Mutating a nanobody against a FimD/PapC C-terminal domain

The target, a FimD/PapC C-terminal domain-containing protein from Gammaproteobacteria: MKFETDQRRPFQLRAQRADGAPLPFGAEVKDENDRSVGFVGQASVLYLRAEQPPTALTVQLRDGRCHIAKPTLALDASPGVCR

The starting nanobody: QVQLQESGGGLVAAGGSLRLSCAASGNIFRIIETGWYRQAPGKERELVASITSDGRTDYADSVKGRFTISRDNAKNTVYLAMASLKPEDTAVYYCAALGVGRGSGSGSGFDIYMYWGQGTQVTVSS

All structures and outcomes here are predicted by computation, and none is measured. Residues are numbered sequentially along each chain, not by an antibody scheme.

The site combines the target's strand residues G38 to Q42 and Y47 to R49 with loop residues including D6, R8 and F25. The nanobody's CDR1 lies against target Y47, its CDR2 meets target Q42, its framework helps cover target F25, and its CDR3 reaches across target F39 toward D6 and R8. Each mutant is built on the current lead, initially the starting nanobody, and compared with it.

Q: In CDR3, F110 rests on target D6 and hydrogen-bonds through its backbone to target D6 and R49, while Y113 grazes target F39. Do F110→L and Y113→K improve complementarity at the interface?

A: Yes, predicted binding improves, and this mutant becomes the current lead. L110 keeps only the bond to R49, K113 still grazes F39, and binder I112 gains contact with target Y47. Shedding aromatic bulk may let the loop settle better, though neither mutation can be credited alone.

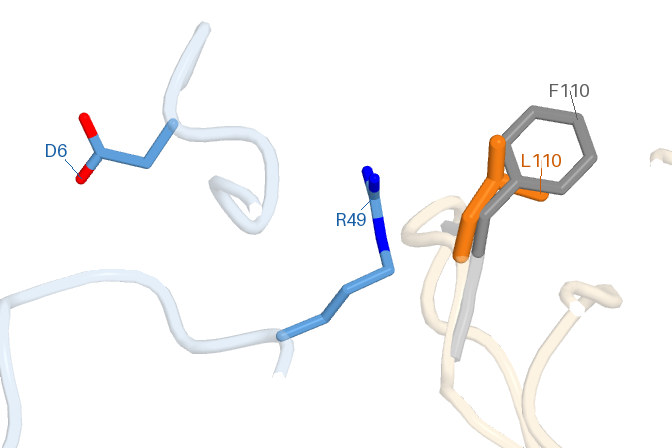
F110→L near target D6 and R49, with the old side chain gray, the new one orange and target residues blue. Only one of the repeated predictions is pictured each time, with dashes for its possible hydrogen bonds; the text follows the consensus of the predictions, so the two can differ.

Q: In CDR3, G109 skims target R8, and L110 makes its backbone bond to target R49. Is binding enhanced by G109→R with L110→P?

A: No, it is predicted to be greatly diminished. R109 forms a salt bridge with target E51 but sits close to the like charge of target R8. P110 bonds to R8 instead of R49, and binder I112 loses target Y47 and L48. Charge repulsion and a stiffened loop are both plausible causes.

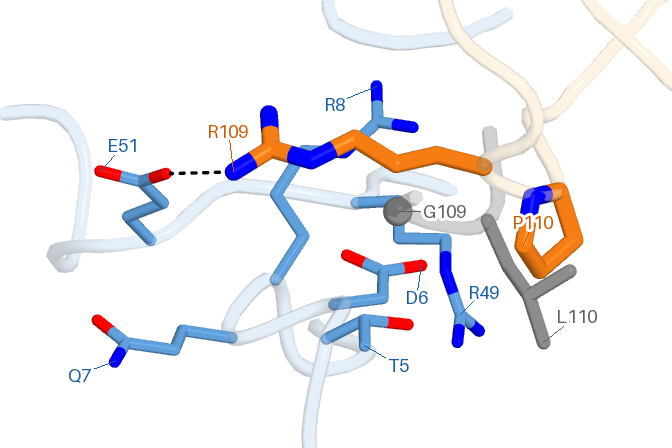
G109→R and L110→P near target D6, R8, R49 and E51.

Q: E33 in CDR1 touches target F25, G41, Q42 and Y47, hydrogen-bonding to Y47 and the backbone of Q42. L110 bonds to target R49. Do E33→T and L110→D help or hurt?

A: They hurt badly in the prediction, and the mutant cannot be placed reliably on the target. Threonine is probably too short to replace the glutamate's bonds, and D110 may bring negative charge near target D6.

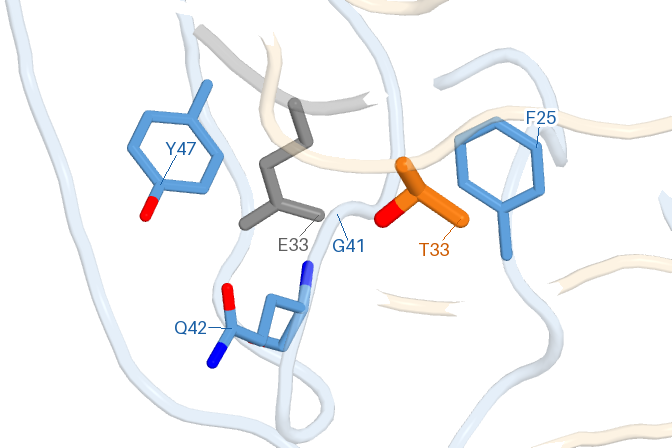
E33→T with target F25, G41, Q42 and Y47.

Q: I32 in CDR1 leans on target Y47, and I112 in CDR3 sits against target G38, F39, Y47, L48 and R49. Do I32→W and I112→V improve the fit?

A: No, modelled binding worsens. Both residues keep their partners, and binder L110 even regains its backbone bond to target D6. Tryptophan may be too bulky here, but the contacts do not explain the loss.

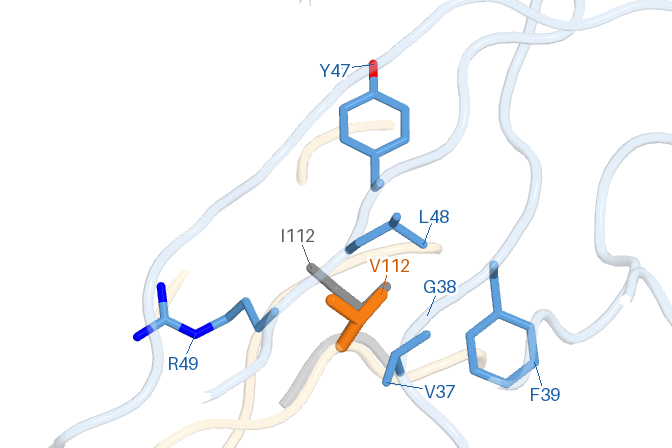
I112→V among target G38, F39, Y47, L48 and R49.

Q: I32 contacts target Y47, while V100 in CDR3 only brushes target R49. Does the I32→Q, V100→T mutant enhance binding?

A: No, predicted binding is essentially unaltered, and the current lead stays. Q32 and T100 keep the same partners, while binder L110 gains packing and a backbone bond with target D6. Both positions seem to tolerate a modest polar side chain.

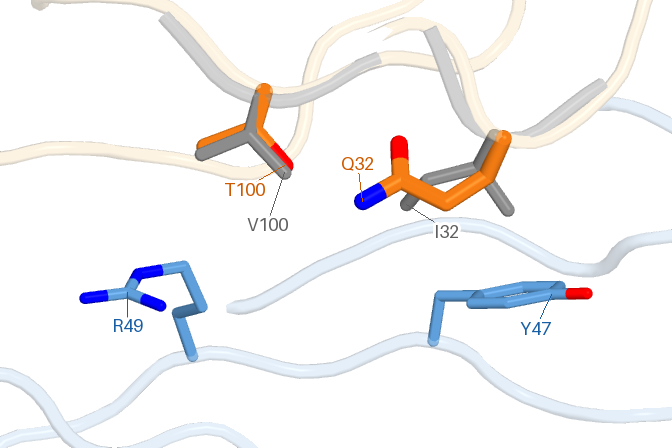
I32→Q and V100→T beside target Y47 and R49.

Q: In CDR3, L98 lies against target F39 and Y47, and M114 against target G26 and F39. Do L98→Y and M114→I help or hurt?

A: They hurt severely by computation, leaving no trustworthy binding arrangement. The patch around F39 may need closely matched shapes, which a rigid ring or an isoleucine branching near the backbone could spoil.

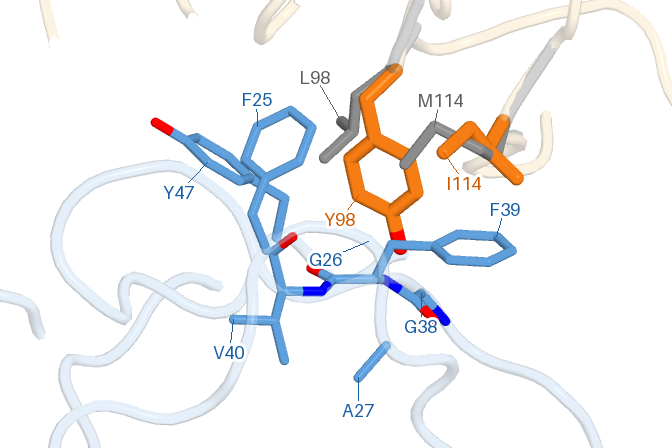
L98→Y and M114→I, laid onto the earlier design's pose, near target G26, F39 and Y47.

Q: In CDR3, D111 forms a salt bridge with target R8, and I112 covers the target patch of G38, F39 and Y47 to R49. Do D111→E and I112→V improve complementarity?

A: Yes, binding is predicted to improve, and the new current lead carries L110, E111, V112 and K113. E111 gives up the salt bridge and only grazes target R8 and R49. V112 keeps the whole patch, while binder L110 gains a backbone bond to target D6 and packing against R49. The loop may sit better overall. Since I112→V also appears in the earlier, weaker mutant, its worth cannot be judged apart from its companion.

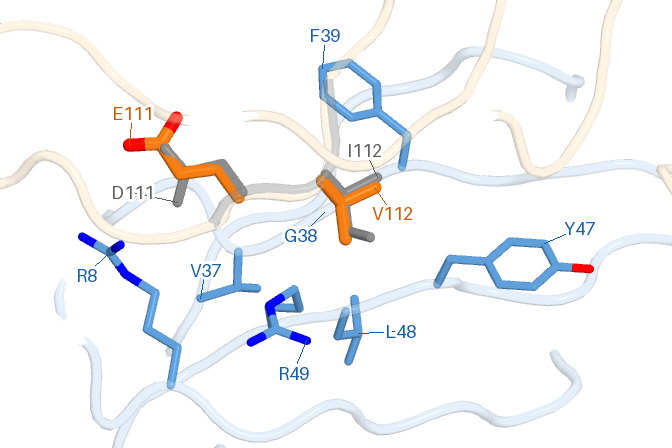
D111→E and I112→V near target R8, F39, Y47 and R49.

Q: S50 in CDR2 touches target F25 and hydrogen-bonds to target Q42 through both side chain and backbone. K113 grazes target F39. Is binding enhanced by S50→G with K113→T?

A: No, expected binding is sharply diminished. G50 hardly reaches Q42, T113 still grazes F39, and binder V112 loses F39. Removing the serine's hydroxyl is a likely contributor.

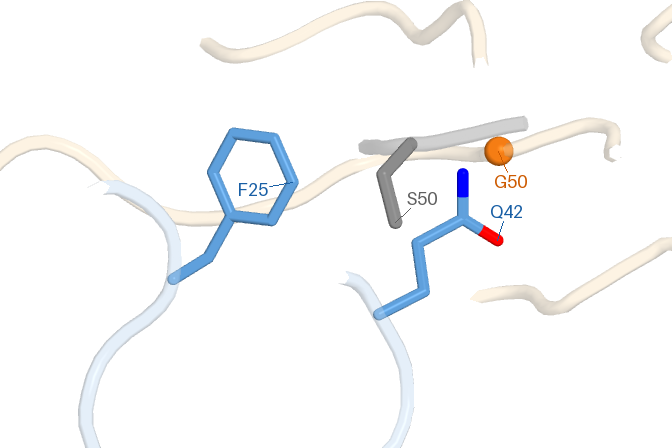
S50→G beside target F25 and Q42.

Q: D58 in CDR2 rests on target Q42, and V112 fills the patch between target G38 and R49. Do D58→Y and V112→M help or hurt?

A: They hurt considerably in the model. Both keep their partners, but binder E33 loses packing with target Y47, binder S50 loses target F25, and binder L110 loses its bond to target R49. The larger side chains may prop the surfaces apart.

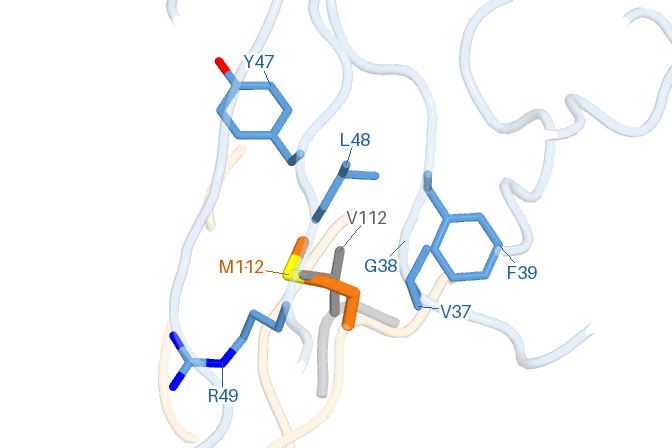
V112→M among target G38, F39, Y47, L48 and R49.

Q: L110 now packs against target D6 and R49 and bonds to both through its backbone, while M114 touches target G26 and F39. Do L110→F and M114→Q improve the interface?

A: No, predicted binding worsens greatly. F110 keeps the bonds but stops packing on R49, and Q114 loses G26. Although binder E111 gains target R8, the binder's E33, L98 and V112 lose target F25, Y47 and F39, respectively. A polar amide may suit this hydrophobic center poorly, and the ring at 110 may share the blame.

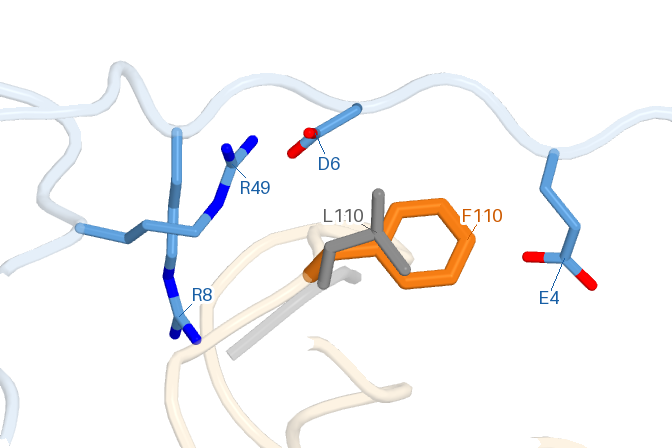
L110→F near target E4, D6, R8 and R49.

Q: I32 leans on target Y47, and S50 touches target F25 while bonding to target Q42. Is binding enhanced in the I32→W, S50→D mutant?

A: No, computed binding is much diminished. W32 also reaches target R49, and D50 keeps a side-chain bond to Q42. But the binder's D50, E33 and L47 no longer touch F25, and binder Y37 loses its bond to that residue's backbone. Binder W116 picks up F25, while binder R56 nears the like-charged target R14. The nanobody appears to have shifted, perhaps to accommodate the new charge or bulk.

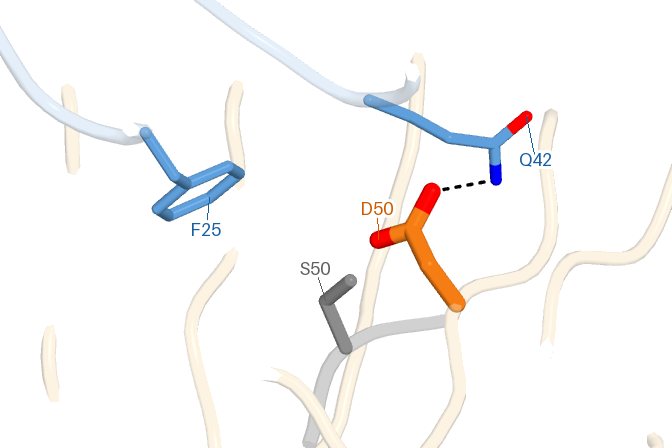
S50→D with target F25 and Q42.

Q: With S50 set between target F25 and Q42, and K113 skimming target F39, do S50→D and K113→L help or hurt?

A: They are predicted to hurt a great deal. D50 keeps the bonds to Q42, and L113 still skims F39. However, D50 misses F25, and binder Y37 again loses its bond there. The recurrence suggests that aspartate disturbs the fit around F25.

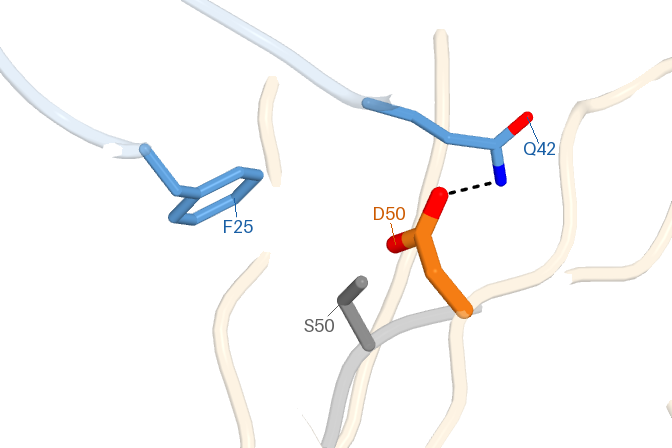
S50→D shown against target F25 and Q42.

Q: L110 lies on target D6 and R49, and K113 has only a glancing contact with target F39. Do L110→F and K113→Y, which restore the starting residues, improve complementarity?

A: No, modelled binding is far worse. F110 keeps its backbone bonds but loses packing on R49, Y113 grazes F39, and binder E111 gains target R8. Such small shifts hardly explain the drop, but the result agrees with the first mutant in favoring leucine and lysine as a pair.

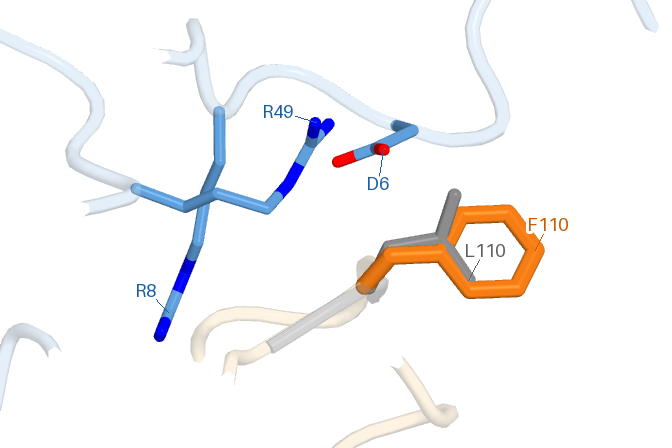
L110→F beside target D6, R8 and R49.

Q: L98 contacts target F39 and Y47, while E111 lightly touches target R8 and R49. Is binding enhanced by L98→A with E111→P?

A: No, predicted binding falls steeply, and no dependable pose emerges. Alanine probably leaves a gap against the aromatic rings, and proline may distort CDR3.

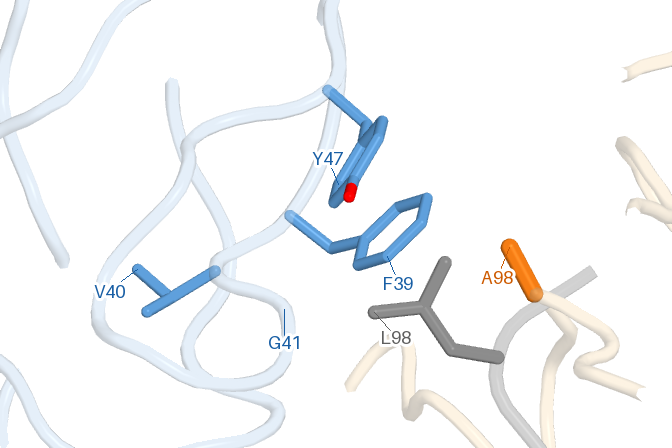
L98→A near target F39, V40, G41 and Y47.

Q: S50 meets target F25 and Q42, and E111 lies near target R8 and R49. Do S50→R and E111→Y help or hurt?

A: They hurt heavily in the prediction, which finds no convincing way to seat the nanobody. Arginine is probably too large for the serine's place, and tyrosine removes a negative charge near the target's arginines.

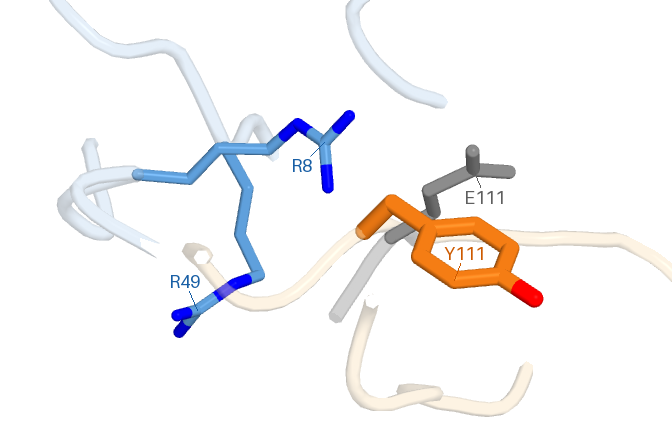
E111→Y, laid onto the earlier design's pose, near target R8 and R49.

Q: In CDR2, T52 rests on target Q42, and T57 just brushes it. Do T52→M and T57→Y improve the fit?

A: No, expected binding worsens substantially. M52 leaves Q42 and merely grazes target Y47, and Y57 finds no stable partner. Binder E33 loses packing with Y47, binder L47 loses target F25, and binder Y37 loses its bond there. Added bulk may displace CDR2 and its neighbors.

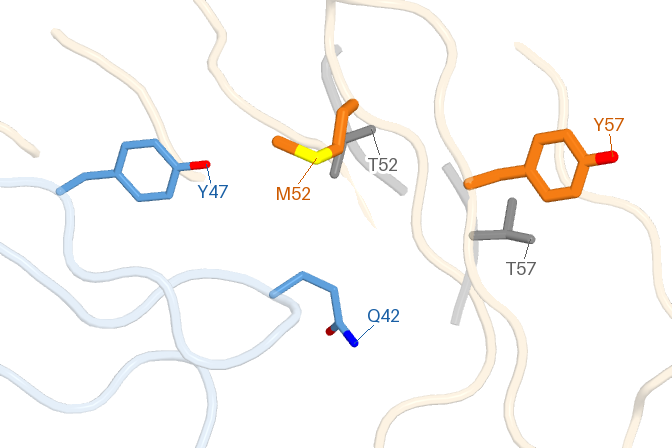
T52→M and T57→Y near target Q42 and Y47.

The best design overall carries F110→L, D111→E, I112→V and Y113→K: QVQLQESGGGLVAAGGSLRLSCAASGNIFRIIETGWYRQAPGKERELVASITSDGRTDYADSVKGRFTISRDNAKNTVYLAMASLKPEDTAVYYCAALGVGRGSGSGSGLEVKMYWGQGTQVTVSS

It is predicted to bind far better than the start, with moderate confidence in the modelled interface. That interface also includes salt bridges from binder E44 to target R62 and from binder R102 to target E4.

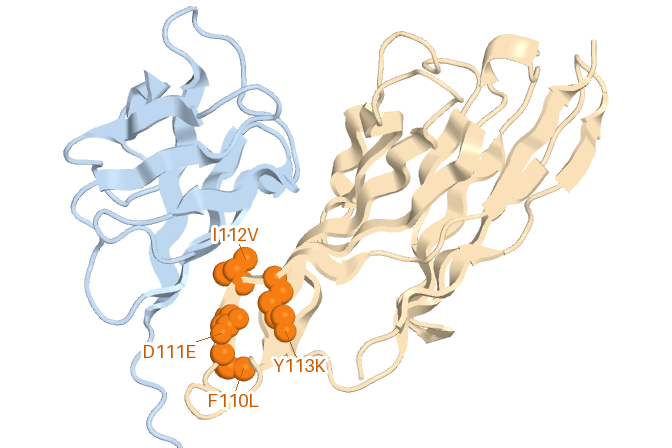
The final complex, with the target pale blue, the binder pale orange and side chains that differ from the start as orange spheres.

What does this target want from a binder? Because the mutations come in pairs, preferences at single positions remain inferences. The predictions favor well-fitted nonpolar side chains around target F39 and Y47: leucine at binder 98, methionine at 114 and a compact, branched residue at 112. Around target F25 and Q42, they favor keeping the binder's hydrogen-bonding E33, Y37 and small, neutral S50, along with L47 and T52. Toward target D6, R8 and R49, they favor binder L110 and E111, with K113 further along the loop. Binder positions 32 and 100 appear to accept modest polar residues.

The predictions argue against extra bulk at binder 32, 98 or 112 or in CDR2, against shrinking 33, 50 or 98, and against charge at 50. They also disfavor proline at 110 or 111 and positive charge beside target R8. Above all, they favor preserving the fit around target F25, F39 and Q42 over gaining a contact at the edge.